The target is glutaredoxin from Venatoribacter cucullus: MKYALHYYDTCPFCQRVLAVLPDLKVPVEKRNVMQNRDWAKQQAQATGRTTVPCLLITDDNGKETWLYESADIIRYLKSR

The starting binder is an antibody Fv: VH: QVQLVQSGGGVVQPGRSLKLSCLASGYTSTYAWMNWVKQRPGRGLEWIGRIDLEDDTLHYNQDFKDRFTISRDKSKNTLYLQMNSLRPEDTAVYYCARRSSPDMGDWGQGTLVTVSS VL: DIQMTQSPSTLSASVGDRVTITCKASENLKAPVSWYQQKPGKAPKLLIYGNYLLQTGVPSRFSGSGSGTDFTLTISSLQPDDFATYYCGQDDGTTPTFGQGTKVEVK

Predicted complex (target, then binder):
């Protein structure tokens, strides 16, 4: 399983997800959509949404799942 | 999906008080801010204040802090705006709005308050 | 508090026109700008946040740009549904403030 977080720094709910990342057992790639608009484009093409925070979950077969809402993202990541 | 249903408005005399309600349903995440926003007839938007649903931390626009109080009832999933010492310039539509993303994406339908003798 | 000043206050346009609305902050913003649409008797609707990110369900003819103190909402080809009042807003975590609005009306 690979994880990437789509975010930007001044989003307060993104900051809530970012705050838990250091305590996790799994690494999460940080993708700041204000620094690279291609990440917002990728997310929009896959889901029709650009809302942040958003967690991209890629399984070992390359299957992608996009998880929205800071509360759901935190709950999911902590269960890993 | 979040739905915000407002109530509690009406016509009141100057100097009186009124308590507005905003009932939230649908997605019940505590990772959100709930806001009150005022709009006078034919005018723009003015932020009143917010409550953080995680810890009940309150932030107010200083223009409203002395007369308006934000609270909520967690068991009823309801946000309140207590408005005291009402004045004619408080005549407005009042919105509740939910921020669980970078900005306010969910809005109630608005509640009209008319302050008139 | 940060003042947000929109221009123009009113804009007359025809279907198919490119419409540009500007918003100027009284100081360099730490947080990005959002744009809202409001029709008479309705609540505001979030269109754009993060200066350029489209809210779910918003047509791609809407775009946002800008940085520092100067921000722009563009409608690339105005549609009948787009006649409305538009507000910019900012929230740096202290006091959210909004522009005074720009009414886009039929020419």
């Amino acid at each position: 399983m690979k994880y990437a977080l789509h975010y930007y720094d001044t989003c307060p709910f993104c900051q809530r997800v970012l705050a838990v990342l250091p305590d996790l057992k799994v690494p999460v790639e940080k993708r700041n959509v204000m620094q690279n608009r291609d990440w917002a484009k990728q997310q929009a093409q896959a889901t029709g949404r650009t809302t942040v925070p958003c967690l991209l979950i890629t399984d070992d077969n390359g299957k992608e799942t996009w998880l929205y809402e800071s509360a759901d993202i935190i709950r999911y990541l902590k269960s890993r | 999906q979040v739905q915000l249903v407002q109530s509690g408005g009406g016509v009141v005399q100057p100097g009186r008080s009124l308590k507005l309600s905003c009932l939230a349903s649908g997605y019940t995440s505590t990772y959100a801010w709930m806001n009150w926003v005022k709009q006078r007839p034919g005018r723009g938007l003015e932020w009143i204040g917010r409550i953080d649903l995680e810890d009940d931390t309150l932030h107010y626009n200083q223009d409203f802090k002395d007369r308006f109080t934000i609270s909520r009832d967690k068991s009823k999933n309801t946000l309140y705006l207590q408005m005291n010492s009402l004045r004619p310039e408080d005549t407005a539509v009042y919105y509740c709005a939910r921020r669980s993303s970078p900005d306010m994406g969910d809005w109630g339908q608005g509640t009209l308050v008319t302050v008139s003798s | 508090d940060i003042q947000m000043t929109q221009s123009p206050s009113t804009l007359s346009a025809s279907v198919g026109d490119r419409v540009t609305i500007t918003c100027k902050a009284s100081e360099n913003l730490k947080a990005p700008v959002s744009w809202y649409q409001q029709k008479p008797g309705k609540a505001p609707k979030l269109l754009i946040y993060g200066n350029y990110l489209l809210q779910t369900g918003v047509p791609s003819r809407f775009s946002g740009s800008g940085s520092g103190t100067d921000f722009t909402l563009t409608i690339s080809s105005l549609q009948p549904d787009d006649f409305a009042t538009y507000y910019c807003g900012q929230d740096d975590g202290t006091t959210p403030t909004f522009g005074q609005g720009t009414k886009v009306e039929v020419k």

Residues are numbered sequentially along each chain. Every structure and effect on binding here comes from computational prediction, not measurement.

Heavy-chain Trp33 and Arg99 rest on the target's helical Pro12 and Phe13, while heavy-chain Asp52 and Glu54 form salt bridges with its Arg16. The light chain lies along target loops bearing Tyr8, Val33 and Thr50. Each design is compared with the parent sequence, the best so far.

Problem. What does light-chain Tyr49→Phe + Gly50→Pro + Leu53→Arg do, in and beside CDR-L2?

Solution. It is predicted to impair binding severely, leaving no reliable pose. Phenylalanine lacks the hydroxyl of Tyr49, which hydrogen-bonds to target Thr50 and Thr51. Proline constrains the backbone, and arginine brings charge where leucine meets target Tyr8 and Thr50. Any could be responsible.

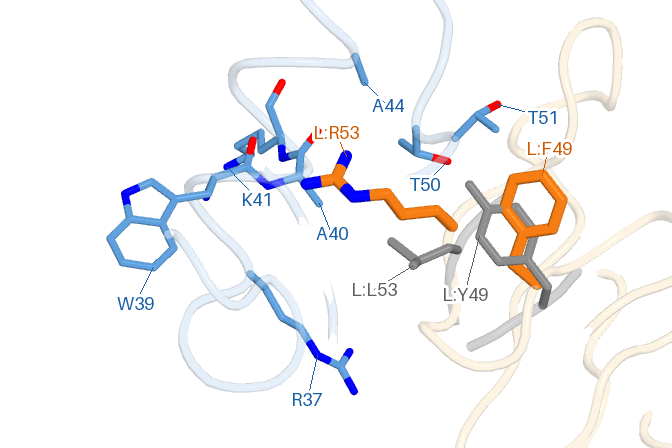
Light-chain Leu53→Arg + Tyr49→Phe, overlaid on the parent pose near target Arg37, Thr50 and Thr51, with old side chains gray, new ones orange and target residues blue. In every panel, a dashed line is a polar contact in that particular model; some don't hold up in repeat predictions, and the text doesn't count them.

Problem. How does heavy-chain Ser101→Thr fare in CDR-H3?

Solution. Predicted binding is essentially unchanged. Threonine keeps the hydroxyl and, like serine, only grazes target Phe13, Thr51 and Val52, so its extra methyl apparently adds little.

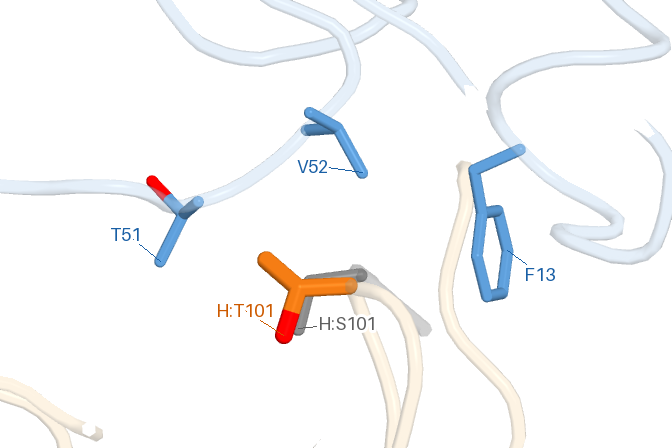
Heavy-chain Ser101→Thr beside target Phe13, Thr51 and Val52.

Problem. What follows from light-chain Gly50→Phe alone?

Solution. The replacement is computed to be unfavorable. Glycine skims target Tyr8 and Met34. A ring might fill space there, but this design has no dependable pose, so contacts cannot explain the loss.

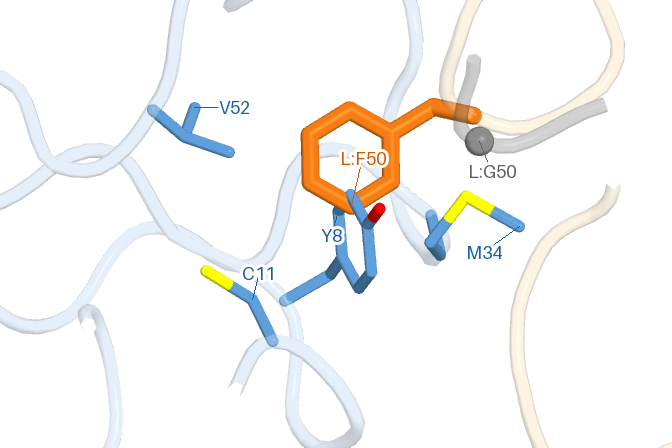
Light-chain Gly50→Phe, overlaid on the parent pose near target Tyr8 and Met34.

Problem. What about heavy-chain Ser101→Asp + light-chain Leu53→Ile?

Solution. The pair is predicted to impair binding, and its placement is uncertain. Aspartate may pay a price for burying charge near target Phe13 and Val52, or isoleucine's branching may disturb packing on target Tyr8 and Thr50.

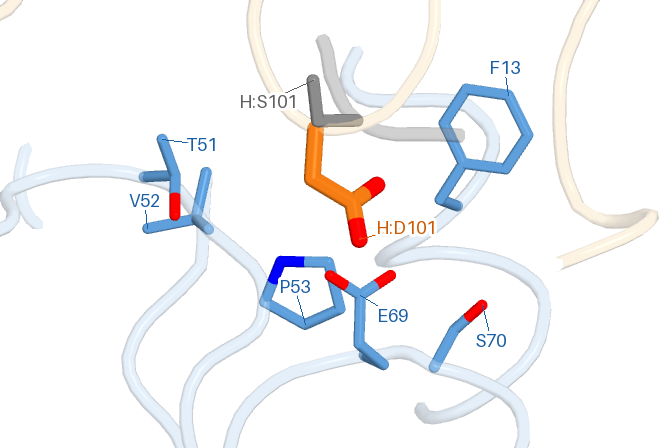
Heavy-chain Ser101→Asp near target Phe13, Val52 and Glu69.

Problem. How does light-chain Ala31→His behave in CDR-L1?

Solution. It is computed to be about neutral. Both side chains lean on target Thr10, and the larger ring finds no additional partner.

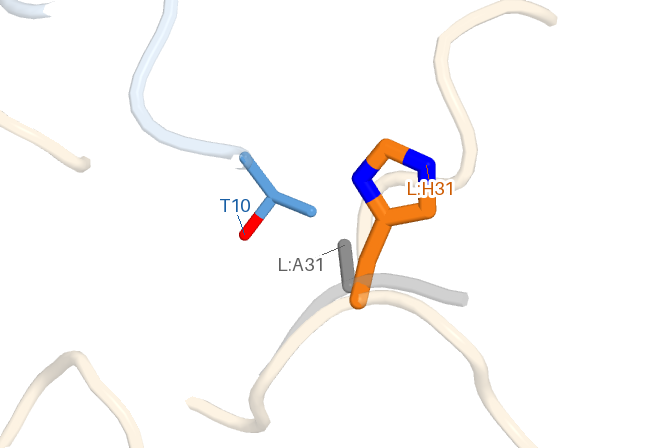
Light-chain Ala31→His beside target Thr10.

Problem. What comes of heavy-chain Ser101→Leu + light-chain Ala31→Leu?

Solution. This is computed to be strongly unfavorable, with no trustworthy pose. Leucine may crowd target Cys11 and Phe13 at the heavy-chain site or fit poorly against target Thr10 at the light-chain site. The effects cannot be separated.

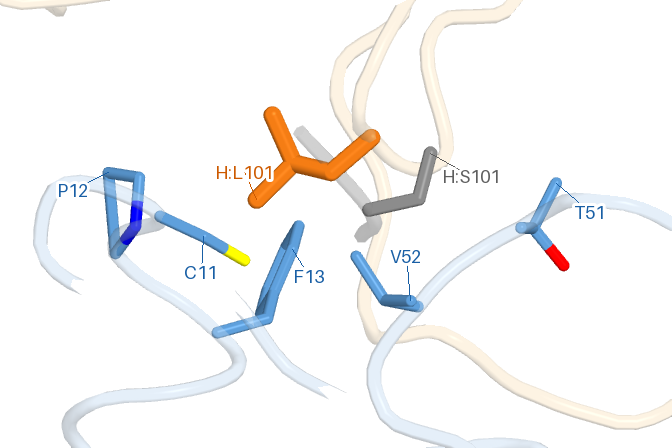
Heavy-chain Ser101→Leu near target Cys11, Phe13 and Val52.

Problem. What is the effect of light-chain Tyr52→Trp in CDR-L2?

Solution. Binding is predicted to stay about level. Tryptophan gives up tyrosine's hydrogen bond to the target's Val33 backbone, keeps packing on its Arg37 and reaches its Ala40. Gains and losses seem to cancel.

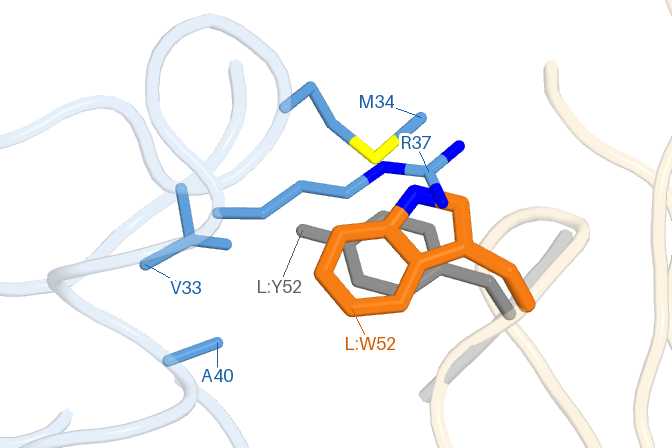
Light-chain Tyr52→Trp near target Val33, Arg37 and Ala40.

Problem. And heavy-chain Tyr31→Ser, in CDR-H1, + light-chain Tyr52→Trp?

Solution. This pair is predicted to improve binding, and it becomes the parent sequence. Tyr31 packed on target Arg16, Ala71 and Ile74, whereas serine hydrogen-bonds to Arg16 and Ser70 while still touching Ala71. The tryptophan covers target Met34, Arg37 and Ala40. Since it was neutral alone, the gain probably comes from serine's polar fit, perhaps in combination with it.

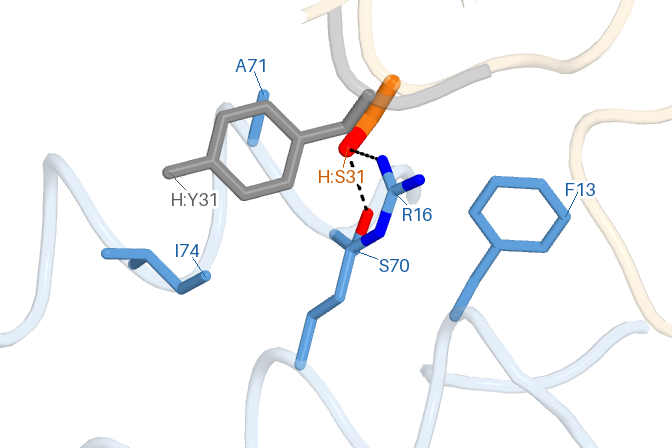
Heavy-chain Tyr31→Ser among target Arg16, Ser70 and Ala71.

Problem. How does heavy-chain Trp33→Tyr + light-chain Ala31→Leu compare?

Solution. A large loss of binding is predicted, and no pose is well defined. Tyrosine offers target Pro12 and Phe13 a smaller ring than tryptophan. However, the leucine near target Thr10 also appeared in an earlier unfavorable pair, so either may contribute.

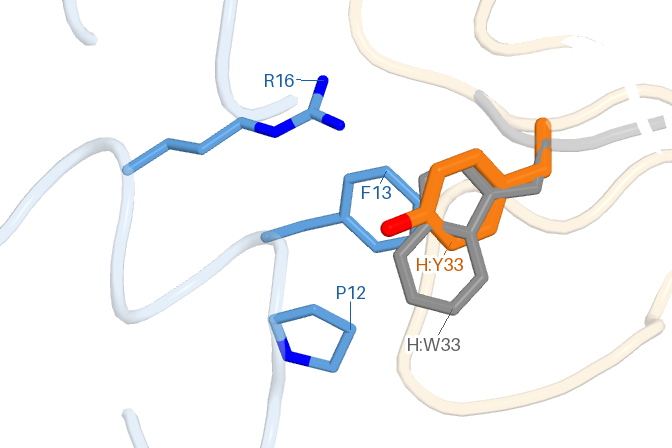
Heavy-chain Trp33→Tyr beside target Pro12 and Phe13.

Problem. What happens with light-chain Gly50→Trp + Trp52→Tyr?

Solution. The design is computed to be highly unfavorable and lacks a settled pose. Tyrosine at position 52 was tolerated originally, so suspicion falls mainly on the bulky tryptophan introduced near target Tyr8 and Met34.

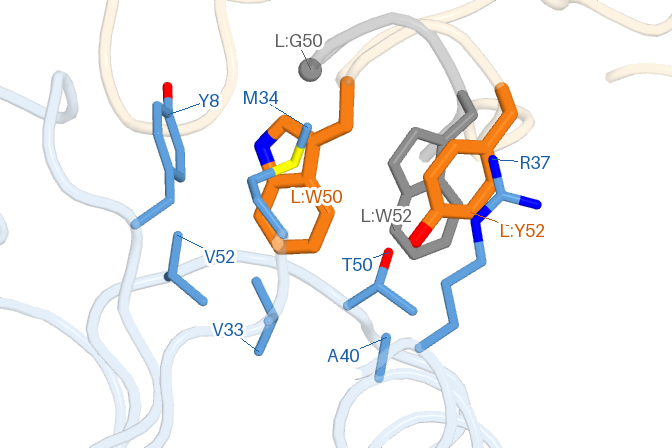
Light-chain Gly50→Trp + Trp52→Tyr near target Tyr8, Met34 and Arg37.

Problem. What results from heavy-chain Asp52→Gln, in CDR-H2, + light-chain Gly50→Ile?

Solution. Together they are predicted to impair binding sharply, with placement unresolved. Neutral glutamine cannot keep the salt bridge to target Arg16, a plausible cost, though branched isoleucine near target Tyr8 may also matter.

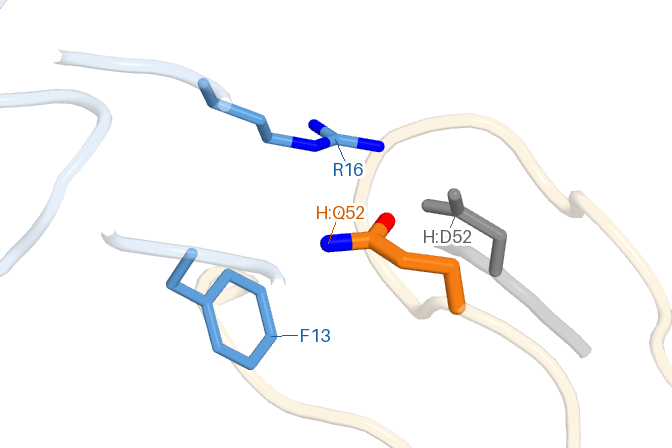
Heavy-chain Asp52→Gln near target Phe13 and Arg16.

Problem. How does heavy-chain Ser29→Lys + light-chain Gly50→Phe + light-chain Thr95→Pro perform?

Solution. The combination is computed to be favorable and is carried forward. The pose shifts. In CDR-H1, where serine hardly reached the target, lysine packs on its Glu69 and forms a salt bridge with its Asp72. Phenylalanine nestles among target Tyr8, Val33, Met34, Thr50 and Val52. Position 95, in CDR-L3, makes no steady contact before or after. Heavy-chain Ser31 gains a hydrogen bond to target Glu69, while CDR-H3 loses some packing.

The same phenylalanine was unfavorable alone in the starting sequence, so its fit seems to depend on the other replacements and the shifted pose.

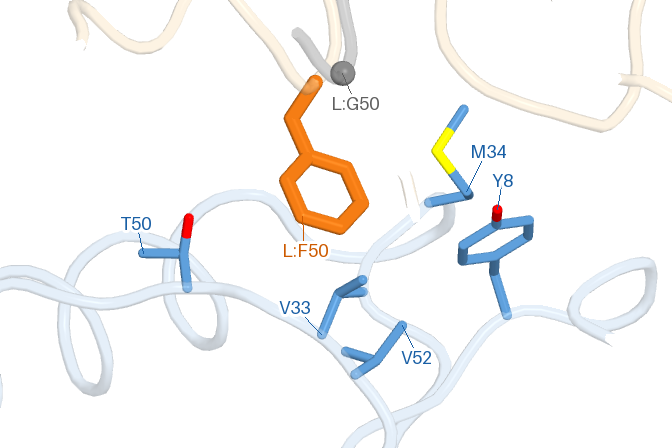
Light-chain Gly50→Phe among target Tyr8, Val33, Met34 and Val52, with the parent overlaid on the variant's pose.

Problem. What does heavy-chain Ser31→Asn + heavy-chain Pro102→Ile + light-chain Phe50→Val do?

Solution. It is predicted to impair binding greatly, and the pose moves. Asparagine keeps hydrogen bonds to target Glu69 and Ser70 but loses packing on Phe13. Isoleucine trades target Tyr8 for Thr51, and valine retains only target Tyr8 and Met34. The thinner packing plausibly explains the loss, without singling out one replacement.

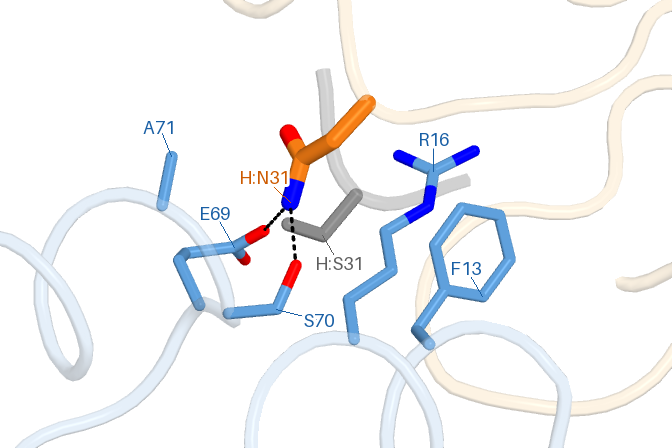
Heavy-chain Ser31→Asn near target Phe13, Glu69 and Ser70.

Problem. What about heavy-chain Ser100→Gly + light-chain Lys30→Gly + light-chain Leu53→Phe?

Solution. This is computed to be very unfavorable, and no convincing pose emerges. The serine and lysine touched the target only lightly, but glycines could loosen CDR-H3 and CDR-L1. Phenylalanine might also crowd target Thr50, where leucine packed.

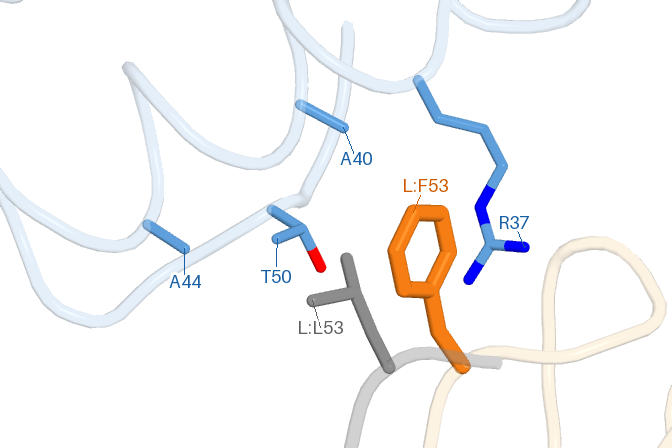
Light-chain Leu53→Phe near target Arg37, Ala40 and Thr50.

Problem. How does heavy-chain Lys29→Asn + Asp52→Asn + Ser100→Thr turn out?

Solution. Predicted binding falls steeply, and the pose is indeterminate. The asparagines remove the charges that paired with target Asp72 and Arg16, a likelier cause than threonine's extra methyl near target Thr51, though none is isolated.

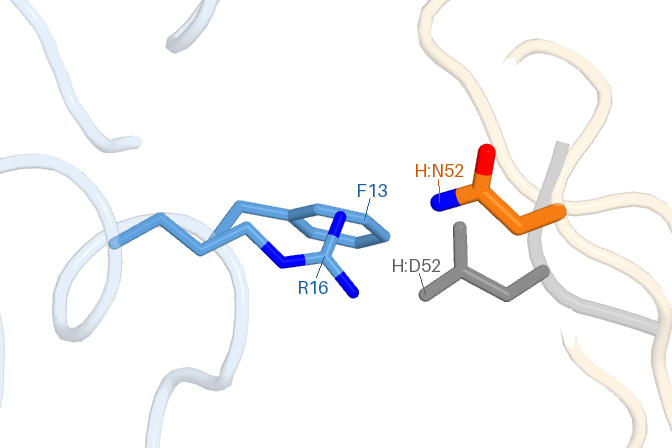
Heavy-chain Asp52→Asn, overlaid on the parent pose near target Phe13 and Arg16.

Problem. What follows from heavy-chain Glu54→Leu, in CDR-H2, + light-chain Ala31→His?

Solution. The pair is predicted to impair binding heavily. Leucine packs on target Arg16 but forfeits glutamate's salt bridge to it and hydrogen bond to target Ser70. Heavy-chain Asp55 also loses its bridge to Arg16. Histidine gains a hydrogen bond to target Thr10 and was neutral earlier, so the lost acid is the likelier cause.

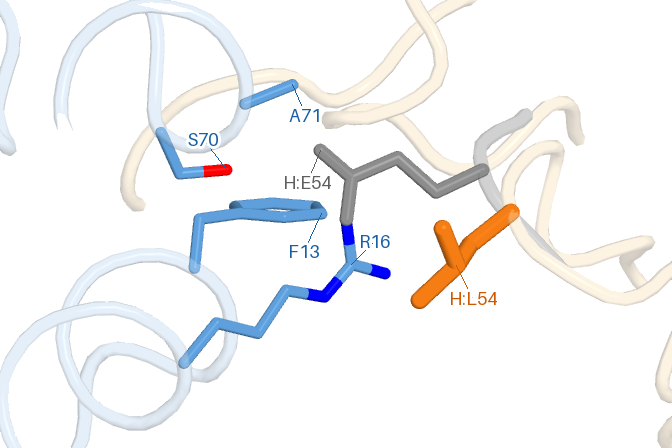
Heavy-chain Glu54→Leu near target Arg16 and Ser70.

Problem. What does light-chain Tyr49→Ser do, in the framework beside CDR-L2?

Solution. It is computed to be strongly favorable and is kept. In this parent, tyrosine packs on target Thr50 without its original hydrogen bonds. Serine only brushes Thr50, and light-chain Gln55 now hydrogen-bonds to that residue. Removing the ring may let the target loop settle closer, apparently outweighing the loss of heavy-chain Asp55's bridge to Arg16 and light-chain Phe50's contact with Thr50.

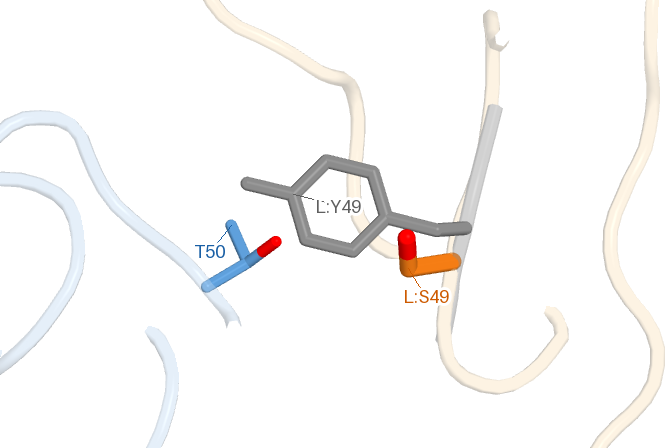
Light-chain Tyr49→Ser beside target Thr50.

This design is the best overall, predicted to bind far better than the start and with a confidently modelled interface. It carries heavy-chain Ser29→Lys + Tyr31→Ser and light-chain Tyr49→Ser + Gly50→Phe + Tyr52→Trp + Thr95→Pro.

Its sequence is: VH: QVQLVQSGGGVVQPGRSLKLSCLASGYTKTSAWMNWVKQRPGRGLEWIGRIDLEDDTLHYNQDFKDRFTISRDKSKNTLYLQMNSLRPEDTAVYYCARRSSPDMGDWGQGTLVTVSS VL: DIQMTQSPSTLSASVGDRVTITCKASENLKAPVSWYQQKPGKAPKLLISFNWLLQTGVPSRFSGSGSGTDFTLTISSLQPDDFATYYCGQDDGTPPTFGQGTKVEVK

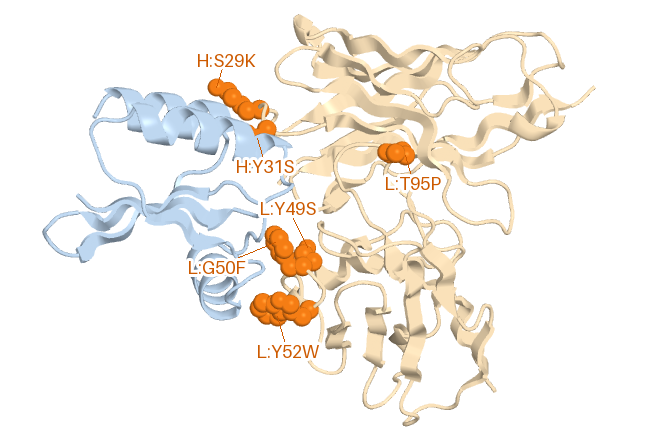
The final complex, with the target pale blue, the binder pale orange and side chains that differ from the start as orange spheres.

On the heavy chain, the predictions favor acids at 52 and 54 facing target Arg16, Trp33 over target Pro12 and Phe13, and a small hydroxyl at 31 bonding to target Glu69 and Ser70. Lys29 reaches the acidic patch at target Glu69, while compact Ser101 and Pro102 lie against target Tyr8.

On the light chain, they favor Phe50 among target Tyr8, Val33, Met34 and Val52, given the accompanying replacements, and a broad ring at 52 against the helix bearing target Arg37. A small residue at 49 is preferred in the final pose, with Leu53 and Gln55 engaging target Thr50.

They discourage neutralizing the acids around target Arg16, placing aspartate or leucine at heavy-chain 101, and replacing light-chain Leu53, although these warnings all rest on designs with several replacements.